A nanobody against mannose-1-phosphate guanylyltransferase / mannose-6-phosphate isomerase

The starting design was a 124-residue nanobody that sat against its target with CDR3 on one patch, CDR1 and CDR2 on another, and some framework in contact as well. The target was mannose-1-phosphate guanylyltransferase (GDP) / mannose-6-phosphate isomerase, possibly just one domain of it. All structures and binding outcomes here are predictions, with no experimental measurements behind them.

Target sequence: MKKVTKCPWGNFEVLLDAPDHKVKRIVVEPGGCLSLQLHHLRSEHWFIVSGRGIAIVDGKKKSIRAGSSIDIPKKSKHRVQNSFDEVLVFIEVQTGDYCGDDDIERFEDKYGRI

Starting nanobody: EVQLLESGGGEVQPGGSLRLSCAASGFTISSASMSWYRQAPGKQREWVSTILKSGIIAYAESVKGRFTISRDNAKNTLYLQMSSLRAEDTAVYYCATYLRPYDSPYEDPDQAYWGQGTLVTVKP

Modelled complex:
């Protein structure tokens, strides 16, 4: 059964879920901003499907748009911001020893989740 | 109401041991990741260890091999067994978790809850 998880910045859908990898489709609404976060047990690769945004990885900003990709090593602080007027959509591939959503440490959050 | 209450801090000689406890109420600790953090005077809060819902455990490199995180689900209590303590381990130790607030329309872990902390002092 298809499940879309609601978040304050948009939503995501899990496309594939296995013990050592997970694939999500992530939708960031205009004005949405994911928390500055890291994961202790997994790495991520982002491929931007549509829209625009700013990715931050280990304090470094990169403009992203359709076709962009970003590698996020394990334990790297990262976030994505959509300050534009279109929806930002990207595919996130997770790999590592554990890809559960409870492996998260948040440092900054526009929505007060810290 | 979610509450986290740390205890077990105190003064200890270098090389000594302490066990910290975090009594949880208002939720079941096995249903969320549970973490220890610490904050030394004048320093930023530092992650120490996490036990995930699955039971998988991660440690900060600075404590690996010396600290052991565990939980007792029957007592709804998180523990941190600290051994081979050093001066740099002196800090206020906090337990923390992420939980969905009672009235949140959102389904991902999205709110941090923190204890008030327990002081560990390793004497010089």
């Amino acid at each position: 059964m298809k499940k879309v998880t609601k978040c304050p910045w948009g939503n995501f859908e899990v496309l594939l879920d296995a013990p050592d990898h997970k694939v999500k489709r992530i939708v960031v609404e205009p004005g949405g901003c994911l928390s500055l976060q890291l994961h202790h047990l997994r790495s991520e690769h982002w491929f931007i499907v549509s829209g625009r945004g700013i990715a931050i990885v280990d304090g470094k900003k990169k403009s992203i748009r359709a076709g962009s990709s970003i590698d996020i090593p394990k334990k790297s602080k990262h976030r994505v911001q959509n300050s534009f007027d279109e929806v930002l959509v990207f595919i996130e591939v997770q790999t590592g020893d554990y890809c559960g959503d409870d492996d998260i440490e948040r440092f900054e959050d526009k929505y007060g989740r810290i | 109401e979610v509450q986290l209450l740390e205890s077990g801090g105190g003064e200890v000689q270098p090389g000594g041991s302490l066990r910290l406890s975090c009594a949880a109420s208002g939720f079941t600790i096995s249903s969320a990741s549970m973490s220890w953090y610490r904050q030394a005077p004048g320093k930023q809060r530092e992650w120490v260890s996490t036990i995930l819902k699955s039971g998988i455990i991660a440690y900060a490199e600075s404590v690996k091999g010396r600290f052991t995180i565990s939980r007792d689900n029957a007592k709804n209590t998180l523990y941190l067994q600290m051994s081979s303590l050093r001066a740099e381990d002196t800090a206020v130790y906090y337990c923390a978790t992420y939980l969905r607030p009672y009235d949140s329309p959102y389904e991902d872990p999205d709110q941090a809850y923190w204890g008030q902390g327990t002081l560990v002092t390793v004497k010089p």

Numbering runs sequentially along each chain and follows no antibody scheme. In CDR3, Y106 lay against target K6, C7 and P8, and D108 formed salt bridges with target R106 and R113. Binder E107 and A112 made backbone hydrogen bonds to target K6 and R113, respectively, while binder Y98 rested on target I104 and R106. At the other patch, binder S33, L52, K53 and I56 gathered around the target loop bearing Y98, D102 and D103. Framework residues Y37 and W47 met target E105 and H40.

The first candidate changed A to R at position 112 in CDR3, where alanine bonded to the backbone of target R113 and touched I114. Predicted binding was greatly reduced. The arginine contacted both residues, but the backbone bond was gone, as was the bond from binder Y98 to target R106. In this setting, the larger side chain apparently shifted the loop.

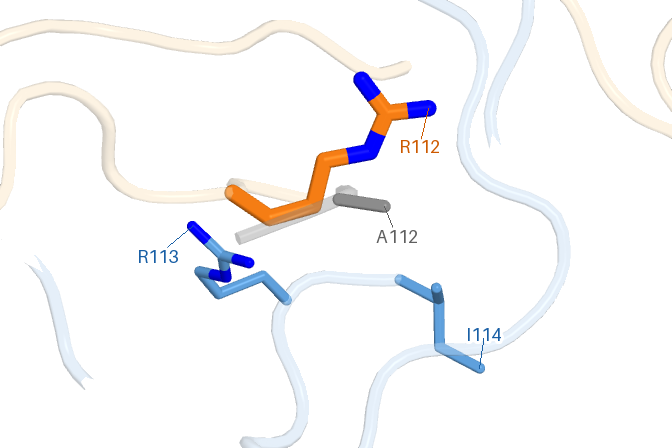
A to R at position 112 beside target R113 and I114, with the old side chain gray, the new one orange and target residues blue. Only one of the repeated predictions is pictured each time, with dashes for its possible hydrogen bonds; the text goes by what most predictions agree on, which may be fewer bonds.

The next change, again to the starting design, was E to S at position 107, the CDR3 residue paired with the backbone of target K6. It scored far below the start, and the nanobody could not be placed reliably. A contact made through the backbone does not readily explain such sensitivity to the side chain.

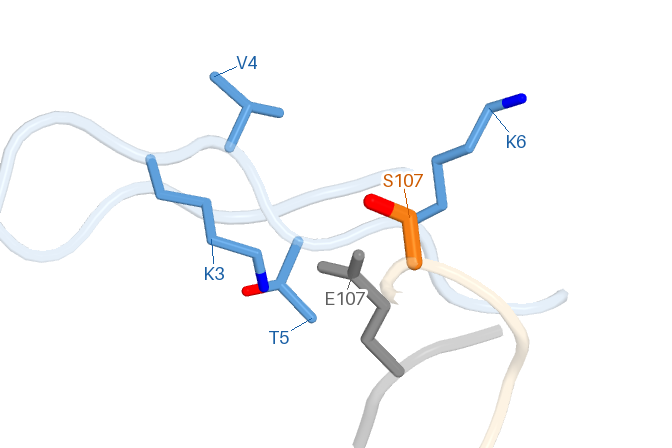
E to S at position 107, with target K3, V4, T5 and K6.

Four changes then came together: K to P at position 53, Y to N at 98, S to G at 104 and D to G at 110. Binder K53 had bonded to target D102, binder Y98 had met target I104 and R106, and D110 had touched target R113; S104 had no steady partner. The set was predicted to be very damaging, leaving no dependable binding mode. Losing an aromatic ring while adding two glycines may have loosened CDR3.

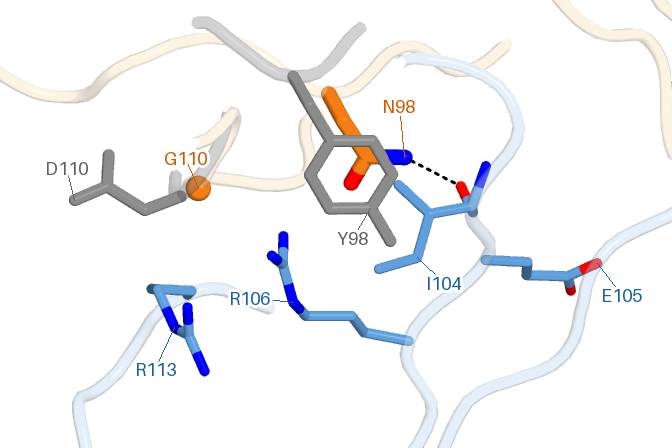
Y to N at position 98 and D to G at 110, with target I104, E105, R106 and R113.

Another candidate paired S to A at position 33 in CDR1 with E to D at 107. The serine had hydrogen-bonded to the backbone of target D102, and the glutamate's backbone to that of target K6. Predicted binding improved, making this the best design so far. A33 still touched target D102, while D107 kept the backbone pairing, added a bond to the K6 backbone and nestled against target T5 and K6. The shorter acid may fit this strand more closely, though neither change was tested alone.

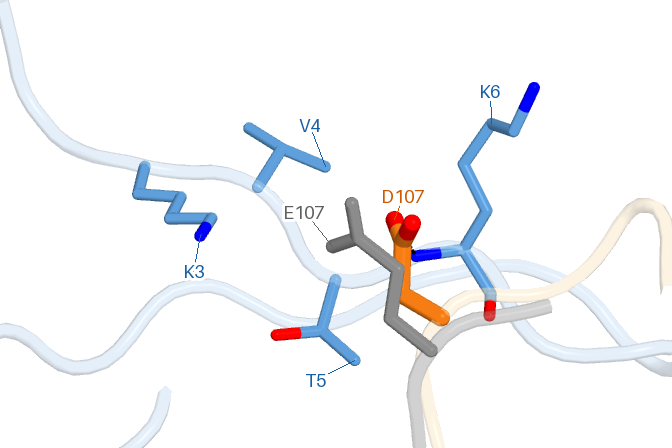
E to D at position 107, with target K3, V4, T5 and K6.

On that background came S to P at position 54, a CDR2 residue that only grazed target Y98. The change was predicted to be beneficial and was carried forward. Proline now sat against the tyrosine, plausibly offering the aromatic ring a nonpolar surface while stiffening CDR2.

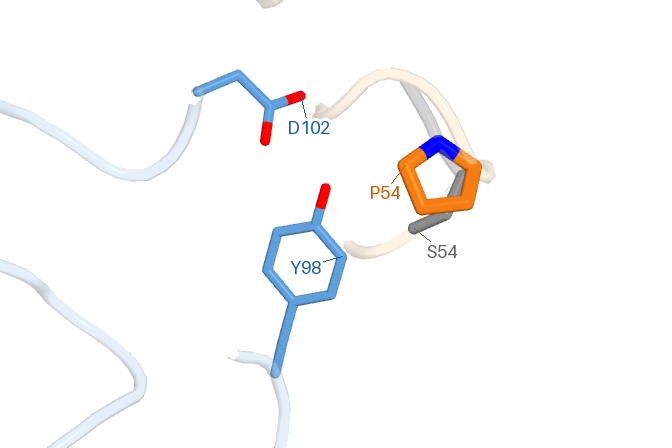
S to P at position 54, with target Y98 and D102.

The next candidate combined A to S at position 58, D to L at 107, D to R at 108 and P to G at 109. D107 had held target T5 and K6. The others made only light contact in this model: A58 with target H40 and L41, D108 with target T5, K6 and R113, and P109 with R113. It was predicted to bind much worse. L107 lost the strand bonds and merely brushed target P8, and R108 put a positive charge near target R113, which was probably unfavorable.

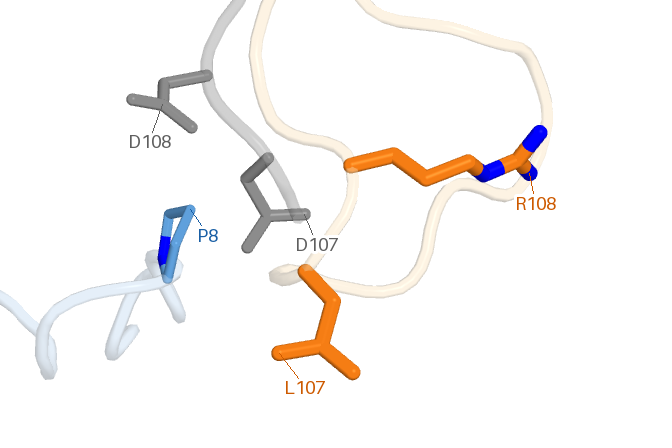
D to L at position 107 and D to R at 108 near target P8, with the old binder laid onto the new pose.

A single change followed, D to E at position 110, where the aspartate lightly touched target R113. Predicted binding fell sharply, and no convincing complex emerged. So slight a contact does not explain the cost of one extra methylene.

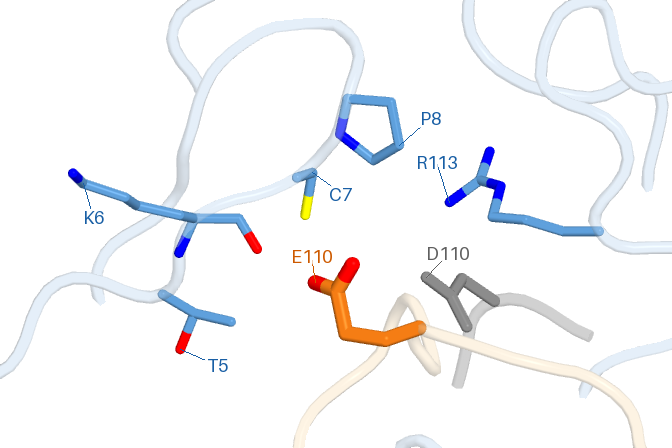
D to E at position 110, with target T5 through P8 and R113.

CDR3 next received Y to A at position 102, P to D at 109, D to L at 110 and Q to E at 111. Y102 had no stable contact, and the other three skimmed target R113, with Q111 also near G112. This scored below the best design so far. E111 settled against target R113, but D109 and L110 made only glancing contacts, and binder W47 lost a contact with target E105. Extra negative charge near the arginine was apparently not enough.

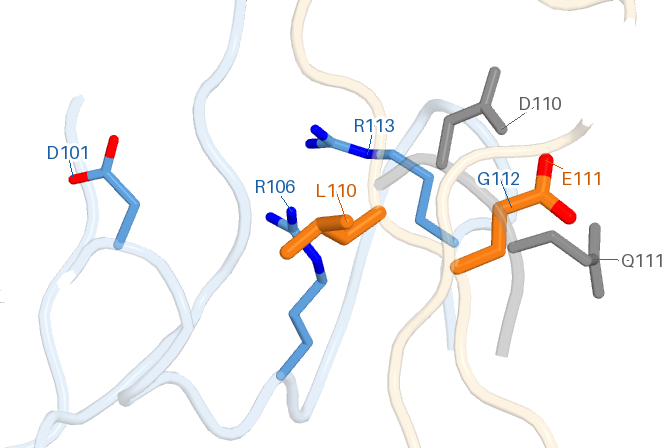
D to L at position 110 and Q to E at 111, with target D101, R106, G112 and R113.

Another set spanned all three CDRs: A to T at position 33, L to K at 52, Y to M at 98 and Y to F at 106. A33 had touched target D102, and L52 target Y98, D102 and D103. Binder Y98 had bonded to target R106, and binder Y106 had covered target K6 through P8. The combination was predicted to be strongly deleterious, with no reliable placement. Disturbing both patches at once may have been too much, but no single change can be blamed.

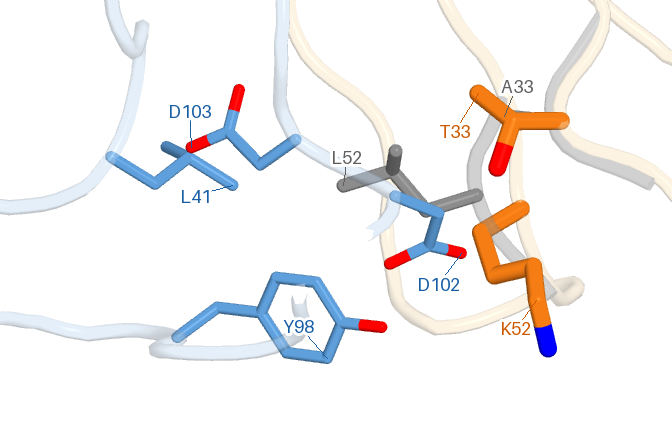
L to K at position 52 and A to T at 33, laid onto the earlier pose, with target L41, Y98, D102 and D103.

Then came S to T at position 31, a CDR1 residue without a steady target partner. It scored far below the best design so far, and its docking was uncertain. The contacts offer no explanation.

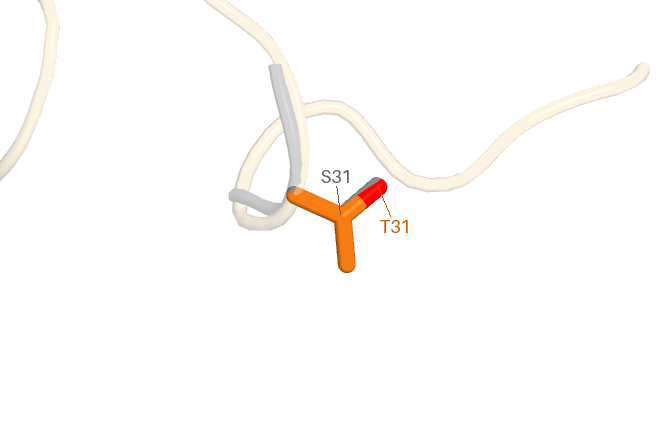
S to T at position 31, laid onto the earlier pose, with no target residue close enough to draw.

The next candidate carried Y to A at position 102, P to W at 109, Q to K at 111 and A to R at 112. Y102 had no regular partner, P109 and Q111 had brushed target R113, and A112 had bonded to its backbone and touched target I114. The set was predicted to be advantageous and became the best design so far. W109 lay against target P8, Y111 and R113, and K111 bonded to the backbone of target G112. R112 kept the backbone bond it had lost earlier, so its effect evidently depended on context. In CDR2, K53 now hydrogen-bonded to target Y98 and formed a salt bridge with D102, while P54 lost its contact with that tyrosine. A tryptophan bridging the two ends of the target chain is an attractive explanation, although it was not isolated.

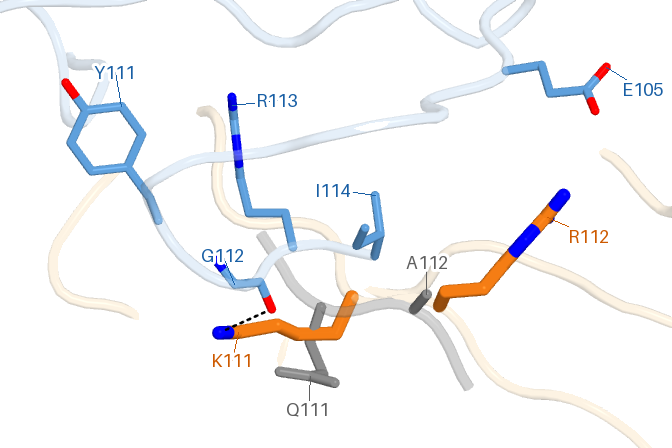
A to R at position 112 and Q to K at 111, with target E105 and Y111 through I114.

From there, L to V at position 52 was paired with D to E at 108. L52 had contacted target Y98, D102 and D103, while D108 engaged target K6, C7, R106 and R113. Predicted binding was much reduced. E108 kept both salt bridges but lost a backbone bond to target R113. V52 reached only target Y98, and binder A33 and K53 lost interactions with target D102. The shorter valine may have undermined that patch, though the glutamate could have contributed.

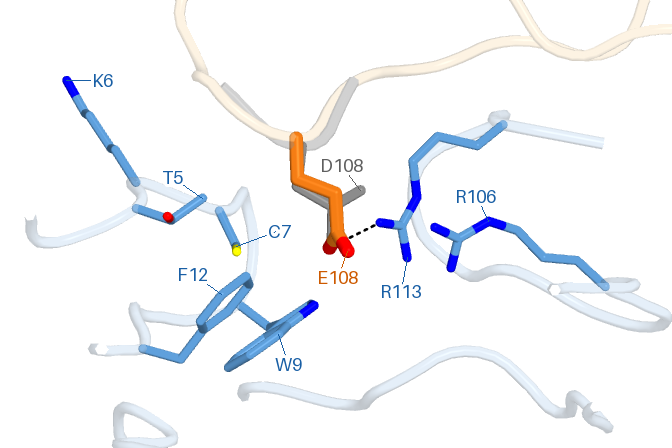
D to E at position 108, with target residues including K6, C7, R106 and R113.

Position 33 was revisited with A to N, replacing the methyl group that rested on target D102. This candidate was predicted to bind worse. Asparagine bonded to the backbones of target D102 and I104, but binder K53 gave up its salt bridge and its bond to target Y98. The new hydrogen bonds seemingly did not repay that rearrangement.

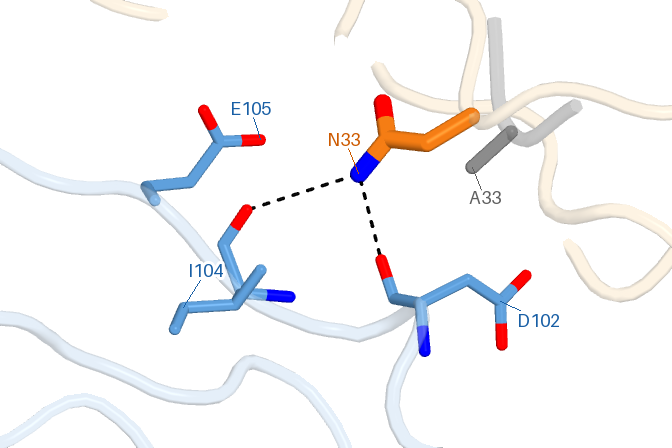
A to N at position 33, with target D102, I104 and E105.

Next was Y to K at binder position 98, where tyrosine lay against target R106 and bonded to its backbone. The change was predicted to be highly damaging. Lysine bonded to the backbone of target I104 instead, and binder K111 and R112 lost their bonds to the target's tail. A flexible cation is probably a poor substitute for a ring beside an arginine.

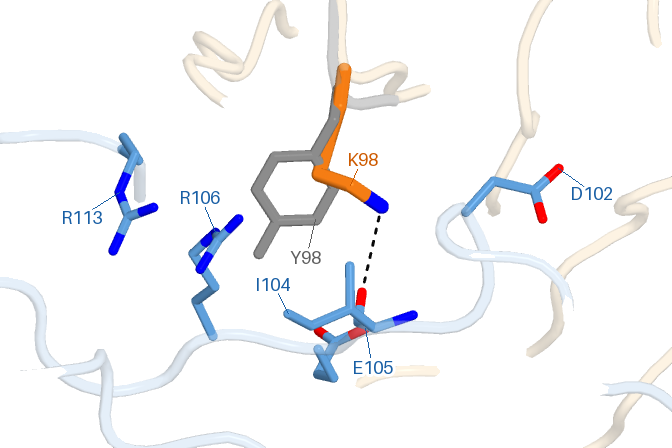
Y to K at position 98, with target D102, I104, E105, R106 and R113.

Another candidate changed D to S at position 110, still only in light contact with target R113. Predicted binding was reduced. Serine skimmed target R106 and R113, while binder K111 and R112 lost their bonds to the tail. Together with the glutamate result, this suggests that D110 helps to shape the loop.

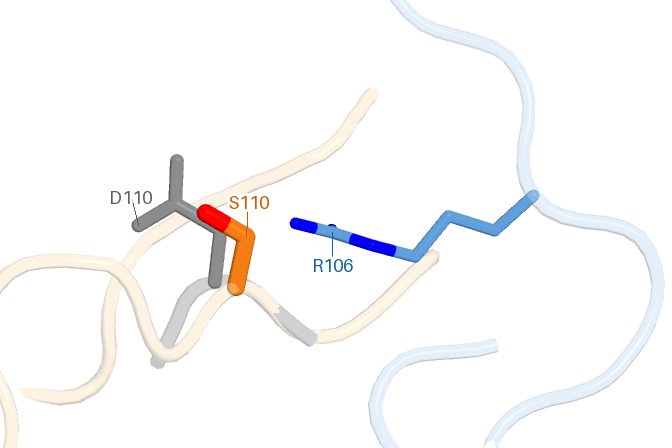
D to S at position 110, with target R106.

Two starting residues were then restored, W to P at position 109 and R to A at 112. The tryptophan had spanned target P8, Y111 and R113, and the arginine had met target R113 and I114. This scored below the best design so far. A112 kept the arginine's contacts, whereas P109 found no steady partner, which points to the tryptophan as the likelier contributor without proving it.

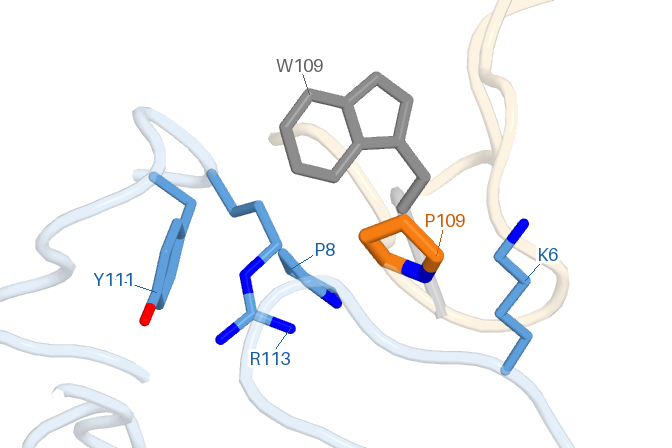
W to P at position 109, with target K6, P8, Y111 and R113.

A further candidate combined L to N at position 52, Y to W at 98, Y to K at 106 and D to F at 108. The old residues had contacted, in order, the target's D102 loop, R106, K6 through P8, and both R106 and R113. It was predicted to bind far worse, and no trustworthy arrangement was found. Removing the acid that paired with two arginines, along with much established packing, probably accounts for this.

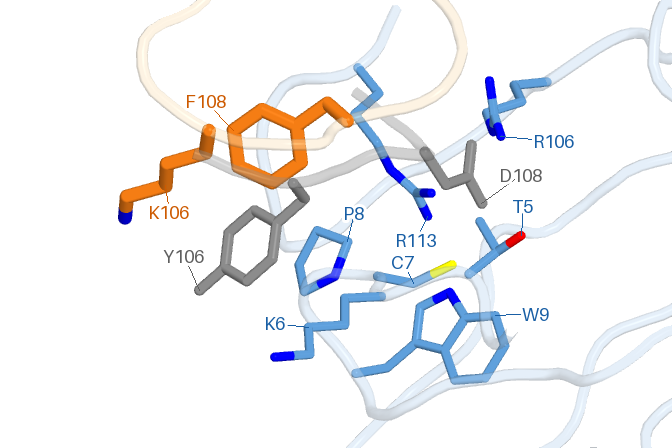
D to F at position 108 and Y to K at 106, with target T5 through W9, R106 and R113.

The best design overall was therefore the one that introduced W109. It differed from the start by A33, P54, A102, D107, W109, K111 and R112, and was predicted to bind far better, with a confidently modelled interface.

Final nanobody: EVQLLESGGGEVQPGGSLRLSCAASGFTISSAAMSWYRQAPGKQREWVSTILKPGIIAYAESVKGRFTISRDNAKNTLYLQMSSLRAEDTAVYYCATYLRPADSPYDDWDKRYWGQGTLVTVKP

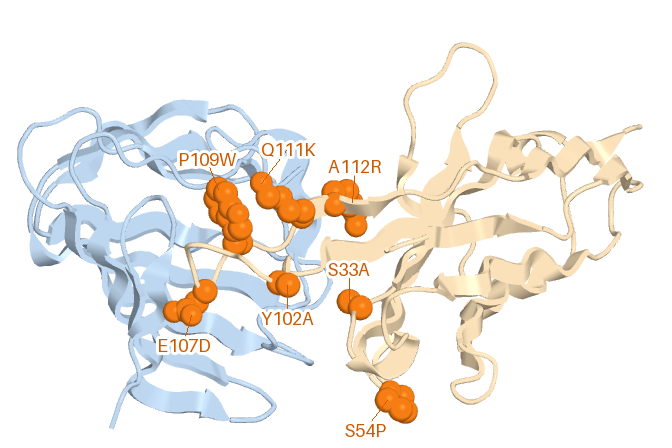
The final complex, with the target pale blue, the binder pale orange and side chains that differ from the start as orange spheres.

The predictions favor a CDR3 that engages both ends of the target chain. That means tyrosine at 106 over target K6 through P8, a short acid at 107 along the K6 backbone, aspartate at 108 facing target R106 and R113, and probably a large aromatic at 109. Tyrosine at binder position 98 is favored against target R106, with positions 111 and 112 bonding to the backbone of the target's tail. Around target Y98 and D102, they favor a small residue at 33, leucine at 52, lysine at 53 and proline at 54. They argue against lysine at 98, larger side chains at 33, combinations that remove the acid at 108, and arginine at 112 without accompanying changes. They also favor keeping binder S31 and D110, where even conservative changes were predicted to be costly despite little or no contact with the target.